# Minibinder designs against a Hymenobacter DUF1493 protein

Target, a DUF1493 domain-containing protein from Hymenobacter sp. CRA2 (possibly one domain of it): MLLAVETHFPSAPRISWSSFQLFVAAQTSCETTVLTTEASVEEDMGVTGMEAEDLVKDLAVRFGIDVSGFVYEDYFYPEPHLFLDYSRYRIKPLKLGDLYQAALTGRLV

Starting design, a 68-residue minibinder: SPESRLSRLRRMLEEGLEYAAELGPEQAEVFIRLLSRRLRRYKKSPEYEELYRMLERIKEIVEEAQSQ

Predicted starting complex, target first:
Amino acid sequence: MLLAVETHFPSAPRISWSSFQLFVAAQTSCETTVLTTEASVEEDMGVTGMEAEDLVKDLAVRFGIDVSGFVYEDYFYPEPHLFLDYSRYRIKPLKLGDLYQAALTGRLV
Amino acid sequence: SPESRLSRLRRMLEEGLEYAAELGPEQAEVFIRLLSRRLRRYKKSPEYEELYRMLERIKEIVEEAQSQ
Repeated sequence: MLLAVETHFPSAPRISWSSFQLFVAAQTSCETTVLTTEASVEEDMGVTGMEAEDLVKDLAVRFGIDVSGFVYEDYFYPEPHLFLDYSRYRIKPLKLGDLYQAALTGRLV
Repeated sequence: SPESRLSRLRRMLEEGLEYAAELGPEQAEVFIRLLSRRLRRYKKSPEYEELYRMLERIKEIVEEAQSQ
């Protein structure tokens, strides 16, 4: 085969989307068809509370992500339980694509 | 683990069955919504049908309580 040639397209990401997607599927039991870049971690994947904390920790270990600035309460309800005052929580959207970008950059805020 | 996550979901549904009639409308709506979304991940589990019926029963309890 001739030389490898860097042509006119962007460099491949150091973590492929498919390998990221498969890791998330293994950690959450989500079907991969749900796992698109636009999927909401809570609304579409059904991941919140303790499972969300576990997912973020597992991603941080697996992909070397600094999560020290990530405030879980901004993005996830606490683990569901009776009589919780849900009106206290102003949940920001978090998409699976945002977690993928954090894995590529090494930081989640 | 999937088994640990399912066990936790079952406990939440068991608490719901016991106390759902005491929930306010917003508490009930969000609790049911979050558990419904979580349960969808386990449609292929042999436990799914049982857990689904527990959630449906919680909805019935809440609806009955709120119609009082």

The site has a polar side and a more hydrophobic side. On the polar side, the target presents Glu31, Glu42, Glu43, Glu51 and Glu79, along with accessible backbone around Gln27–Thr28 and Met45–Thr48. The starting binder meets it with Arg5 and Arg8 from helix 1, Arg37, Arg38, Arg40 and Arg41 from helix 2, and Lys44 from the following loop. On the other side, the target's Tyr77, Pro80, Leu82, Phe83 and Tyr86 face binder residues that include Met12, Tyr19, Leu23, Val30, Phe31, Leu34 and Leu35.

Every structure and every effect on binding described here is computed, and none is measured. Each design is built from, and compared with, the best design so far, and replacements always refer to binder positions.

## 1. Glu22→Tyr/Arg41→Phe

Glu22→Tyr/Arg41→Phe is predicted to be strongly deleterious, and the binder can no longer be placed reliably on the target. In the starting design, Glu22 in helix 1 rests against the target's Phe83. Arg41 hydrogen-bonds to the backbone of the target's Thr28, Met45 and Gly46, lies against Cys30, Met45 and Val47, and forms a salt bridge with Glu51. Phenylalanine offers neither hydrogen bonds nor charge, which makes position 41 the likelier cause, although the two replacements are not separated.

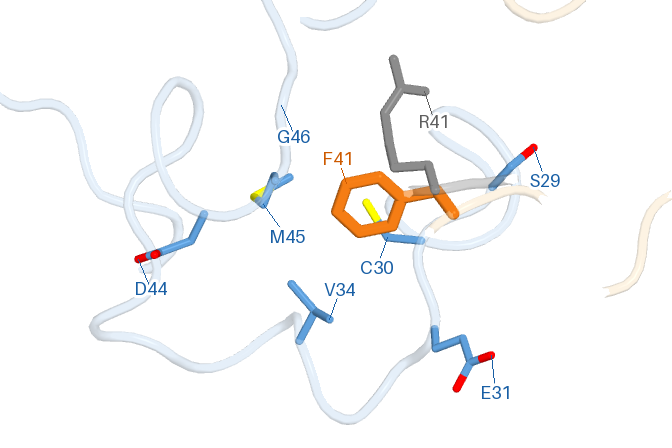
Arg41→Phe near the target's Ser29, Cys30, Met45 and Gly46, with the old side chain in gray, the new one in orange and target residues in blue. Throughout, dashed lines are the polar contacts of just the one model drawn; the discussion ignores those that don't recur across predictions.

## 2. Glu22→Lys

Glu22→Lys is predicted to be neutral. Lysine lies against the target's Phe83 as glutamate does, so this contact probably depends on the carbon stem they share more than on charge. The starting design stays in place.

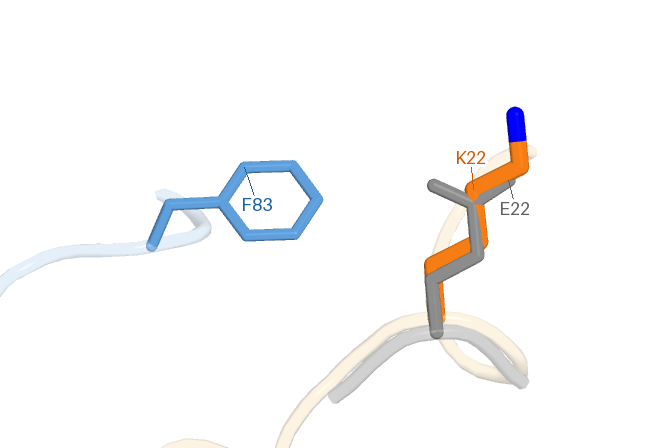
Glu22→Lys beside the target's Phe83.

## 3. Arg41→Glu

Arg41→Glu is expected to reduce affinity sharply, and no dependable model of the complex emerges. Here position 41 changes alone. A carboxylate cannot donate hydrogen bonds to backbone carbonyls, and it would put a negative charge where arginine pairs with the target's Glu51. Lost bonding and repulsion are both plausible causes.

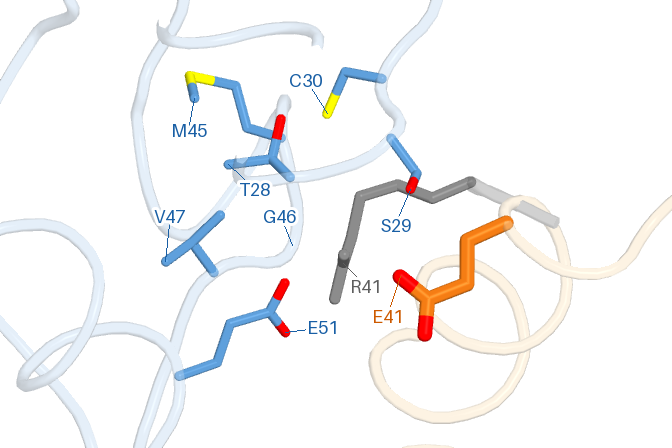
Arg41→Glu with the target's Thr28, Met45, Gly46 and Glu51.

## 4. Met12→Ile

Met12→Ile is predicted to be beneficial. Methionine at this helix 1 position touches the target's Pro80, whereas isoleucine sits against the neighboring Glu79. Elsewhere, the binder's Gln27 gains contact with the target's Tyr86, and the binder's Phe31 leaves His81 and Leu82. A shorter, stiffer hydrophobic side chain may seat the helix better against this loop, but the contacts give no clear explanation. Ile12 is carried forward.

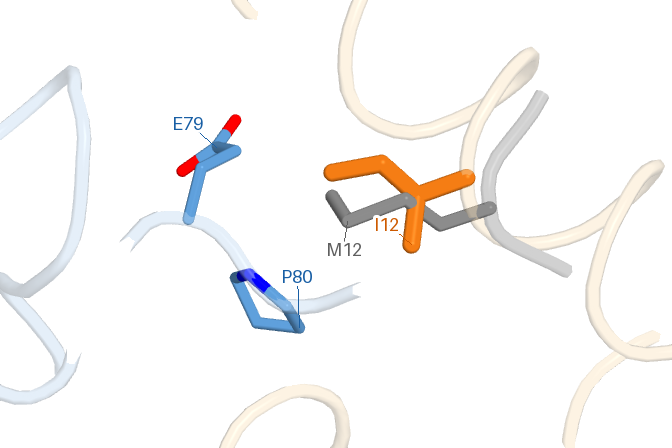
Met12→Ile next to the target's Glu79 and Pro80.

## 5. Ala20→Val/Arg41→Asn

The predicted effect of Ala20→Val/Arg41→Asn is neutral. Position 20, in helix 1, has no lasting target contact with either side chain. Asn41 gives up the salt bridge to the target's Glu51 and the backbone bonds to Thr28 and Gly46, but it keeps a bond to the Met45 backbone and nestles against Ser29 and Cys30. Position 41 therefore seems not to require a positive charge: a small amide that can donate hydrogen bonds is also tolerated. Neither replacement is adopted from this design.

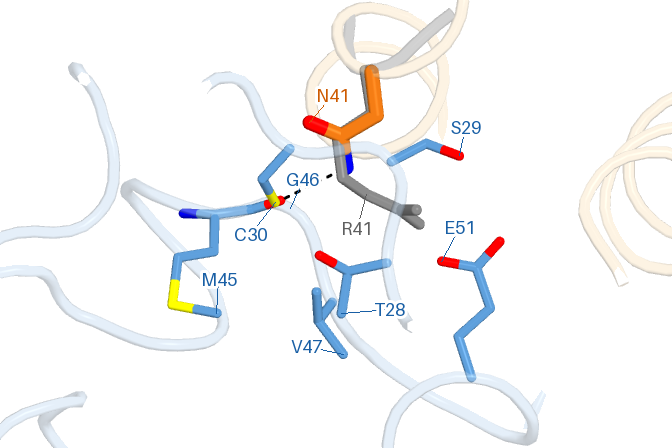
Arg41→Asn among the target's Ser29, Cys30, Met45 and Glu51.

## 6. Arg37→His/Arg41→Met

With Arg37→His/Arg41→Met, affinity is expected to fall steeply, and the binder's position becomes uncertain. In the best design so far, Arg37 forms a salt bridge with the target's Glu42 and leans on Glu43. Histidine is shorter and mostly uncharged, while methionine at 41 retains much of arginine's length without its hydrogen-bond donors. Either change could loosen helix 2 from the polar side of the site.

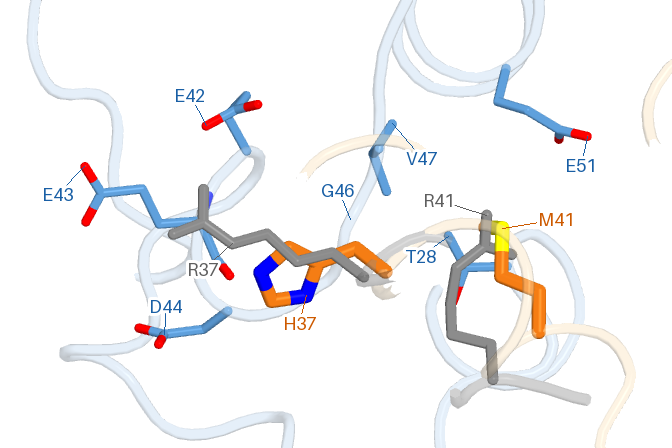
Arg37→His/Arg41→Met near the target's Glu42, Glu43, Gly46 and Glu51.

## 7. Gln27→Asp

Gln27→Asp leaves predicted affinity essentially unchanged. The binder's Gln27, early in helix 2, hydrogen-bonds to the backbone of the target's Leu84 and touches Tyr86. Aspartate keeps the Tyr86 contact and bonds to that residue's backbone instead, but it also comes close to the like-charged Asp85. These effects may offset each other, and the best design so far keeps its glutamine.

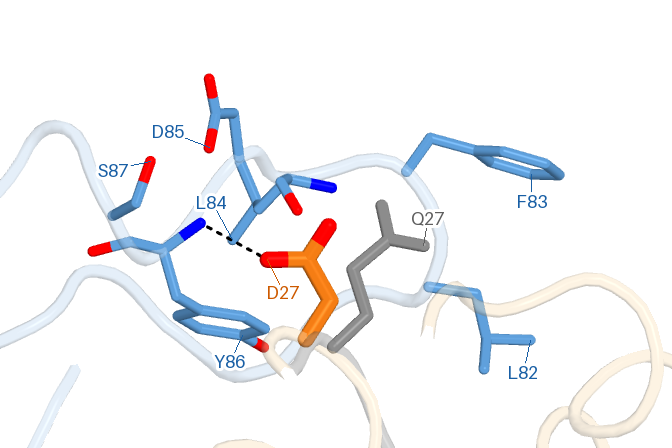
Gln27→Asp beside the target's Leu84, Asp85 and Tyr86.

## 8. Glu26→His/Val30→Trp

Glu26→His/Val30→Trp is predicted to be neutral. Both positions are in helix 2. Residue 26 only grazes the target near Ser87 in either form, and Trp30 meets the same target residues as valine, Tyr77 and Tyr86. Nearby, the binder's Phe31 regains His81 and Leu82, while its Leu34 trades Glu42 for Tyr86. There appears to be room for a large ring, but with no net gain the pair is not kept.

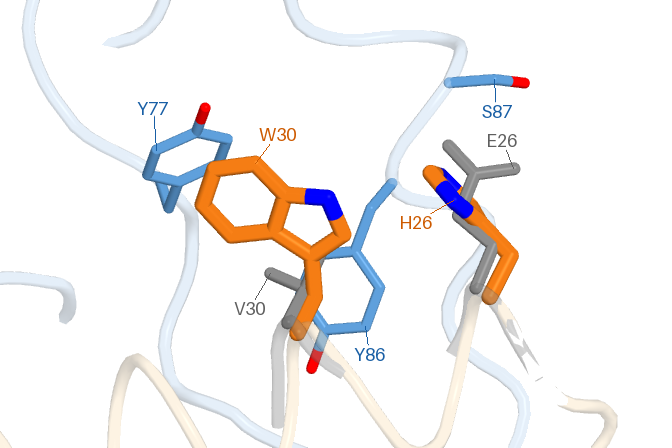
Glu26→His/Val30→Trp with the target's Tyr77, Tyr86 and Ser87.

## 9. Gln27→Asp/Arg41→Asn

Gln27→Asp/Arg41→Asn is expected to enhance affinity. Asp27 again bonds to the backbone of the target's Tyr86, close to Asp85. Asn41 again exchanges arginine's wider network for contact with the target's Ser29 and Cys30 and a bond to the Met45 backbone. The binder's Ile12 adds contact with Pro80, and its Arg38 loses the salt bridge to Glu51.

Asp27 is predicted to be neutral alone, as is Asn41 alongside Val20, so the credit belongs to the combination. Shorter side chains toward both ends of helix 2 may let it settle more favorably, though the contacts do not establish this. Both replacements join Ile12 in the best design so far.

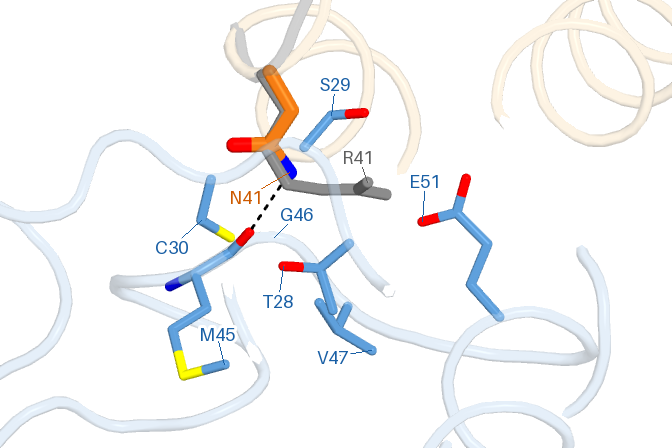
Arg41→Asn with the target's Ser29, Cys30, Met45 and Gly46.

## 10. Leu23→Met

No real change in affinity is expected from Leu23→Met. Leucine, in the loop between helices 1 and 2, touches the target's Leu82, and methionine makes no consistent contact. That leucine contact seems dispensable, perhaps because the binder's Tyr19 also covers Leu82. Leu23 stays.

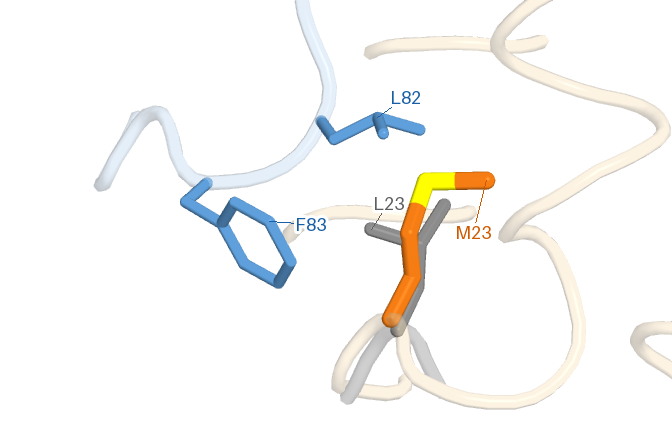
Leu23→Met near the target's Leu82 and Phe83.

## 11. Ser45→Thr

Ser45→Thr is predicted to be neutral and is not kept. Neither side chain at this loop position after helix 2 engages the target, so the extra methyl group has no evident partner.

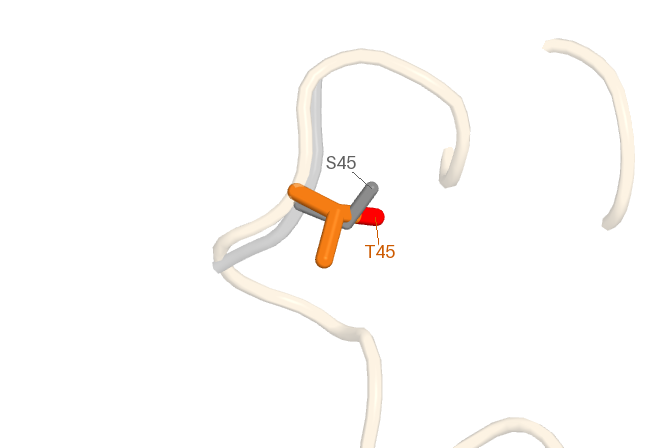
Ser45→Thr, with no target residue close enough to be drawn.

## 12. Glu3→Ala

Glu3→Ala is expected to leave affinity about where it is. The position lies at the start of helix 1 and has no stable target contact before or after. Removing a negative charge outside the interface brings no apparent benefit, even against this acidic site, and Glu3 remains.

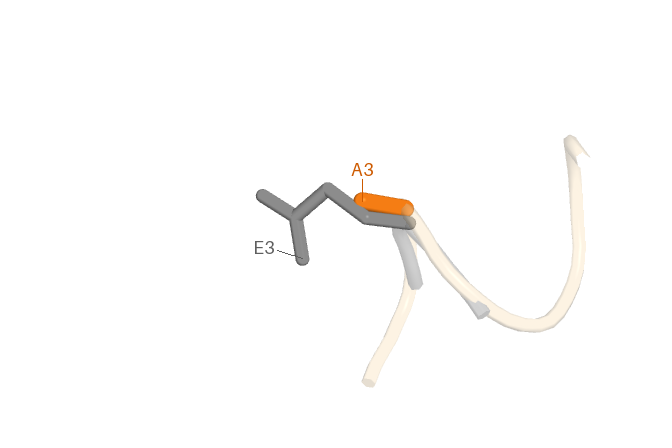
Glu3→Ala, with no target residue within drawing range.

## 13. Arg37→His/Arg40→His

Arg37→His/Arg40→His is predicted to be highly deleterious. His37 still touches the target's Glu43 but loses the salt bridge to Glu42. His40 makes no steady contact, where arginine bonds to the Glu43 backbone. The binder's Arg33 takes up a salt bridge with Glu42, evidently without making up the loss. These target glutamates seem to need long, positively charged partners, although the share of each arginine is unresolved.

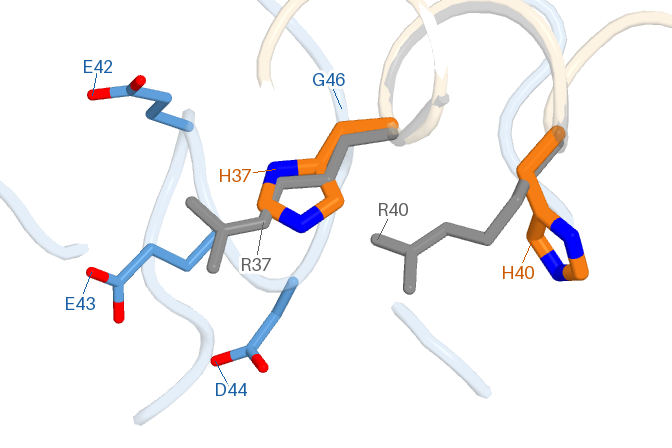
Arg37→His/Arg40→His facing the target's Glu42, Glu43 and Asp44.

## 14. Arg5→Asn/Arg37→Asn

Arg5→Asn/Arg37→Asn is expected to reduce affinity. The binder's Arg5 hydrogen-bonds to the target's Gln27 backbone and Ser29 and lies along Thr28 and Glu51, whereas Asn5 retains only the Glu51 contact. Asn37 replaces the Glu42 salt bridge with a hydrogen bond and no longer reaches Glu43. The binder's Asn41 also loses touch with Ser29. Reduced reach and charge probably explain the result, but it cannot be assigned to one position.

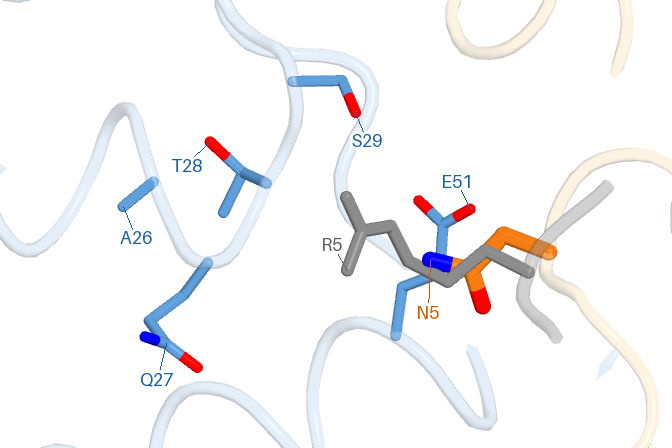
Arg5→Asn near the target's Gln27, Thr28, Ser29 and Glu51.

## 15. Arg33→Val

A neutral effect is predicted for Arg33→Val. This helix 2 arginine only brushes the target's Tyr77, and valine has no regular contact. With Arg37 present to pair with the target's Glu42, the charge at 33 appears unnecessary. The replacement is not adopted.

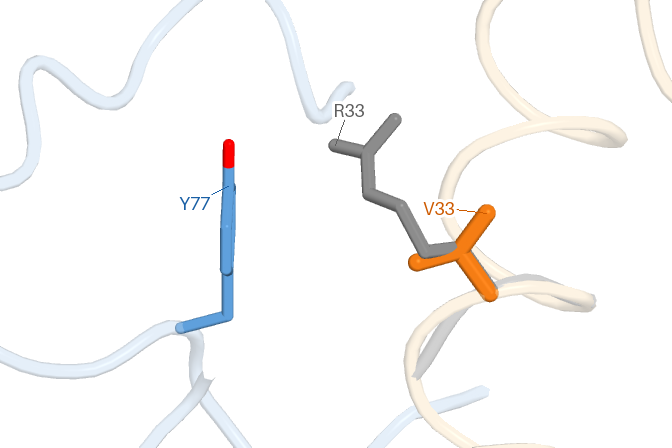
Arg33→Val near the target's Tyr77.

## 16. Pro2→Leu

Pro2→Leu is predicted to be neutral. Both side chains, at the tip of helix 1, make only glancing contact with the target's Ser29. The binder's Arg38 recovers its salt bridge with Glu51 without a noticeable gain, so that pairing may matter little. Pro2 is retained.

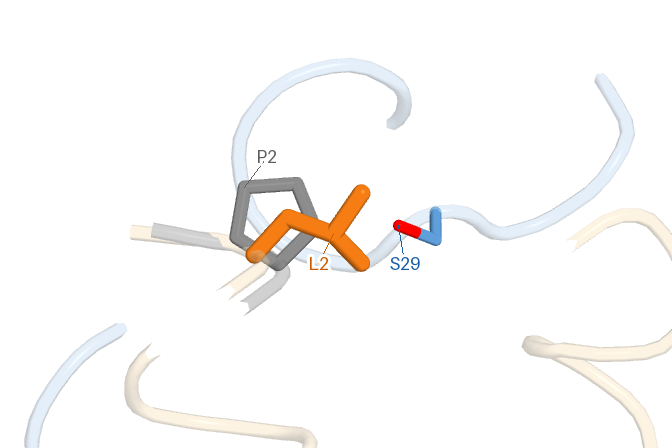
Pro2→Leu beside the target's Ser29.

## 17. Lys44→Tyr

Lys44→Tyr is expected to have little effect on affinity. Tyrosine turns this loop residue's salt bridge with the target's Glu31 into a hydrogen bond, and the binder's neighboring Lys43 forms a salt bridge in its place. That substitution may hide the cost of losing the charge. Lys44 stays.

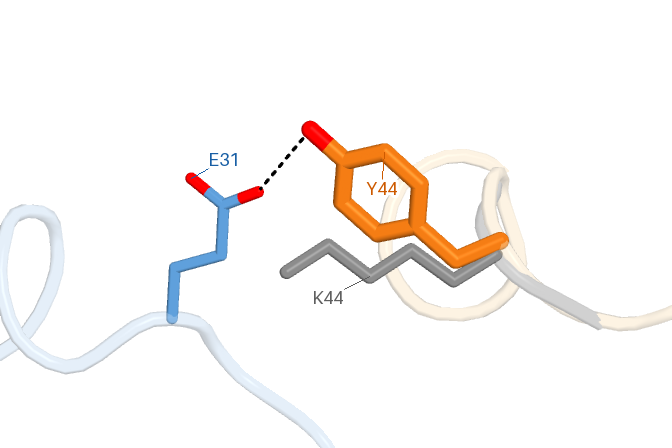
Lys44→Tyr next to the target's Glu31.

## The final design and what the target favors

The best design overall is design 9, which carries Met12→Ile/Gln27→Asp/Arg41→Asn. It is expected to have higher affinity than the starting design, and its interface is modelled with confidence.

Final design: SPESRLSRLRRILEEGLEYAAELGPEDAEVFIRLLSRRLRNYKKSPEYEELYRMLERIKEIVEEAQSQ

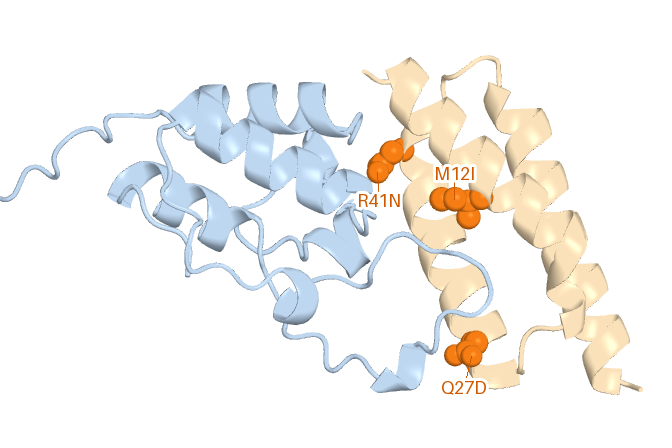
The whole final complex, with the target in pale blue, the binder in pale orange and the side chains that differ from the start as orange spheres.

On the polar side, the predictions favor long, positively charged binder side chains. Arg37 and Arg40 hold the target's Glu42 and Glu43, and Arg5 reaches its Gln27–Ser29 stretch. Every design that shortens these is predicted to lose affinity, though each changes two positions at once. The binder's Arg8 pairs with Asp54 and Glu79, its Arg38 engages Thr48 and Glu79, and its Tyr42 bonds to Glu51, but these three are untested by replacement.

At binder position 41, the predictions favor a hydrogen-bond donor for the target's backbone around Met45. Arginine serves, and asparagine does better when combined with Asp27, which bonds to the backbone of the target's Tyr86. Glutamate at 41 is strongly disfavored, and phenylalanine and methionine appear only in pairs predicted to be highly deleterious.

On the hydrophobic side, the predictions favor isoleucine over methionine at binder position 12, against the target's Glu79 and Pro80. The binder's Phe31, Leu34 and Leu35 also surround Pro80, its Val30 meets Tyr77 and Tyr86, and its Tyr19 and Leu23 cover Leu82. Extra bulk at 30 and the changes tried at peripheral positions bring no predicted gain. The main things to avoid are an acidic or purely hydrophobic side chain at 41 and short replacements for the arginines facing the target's Glu42 and Glu43.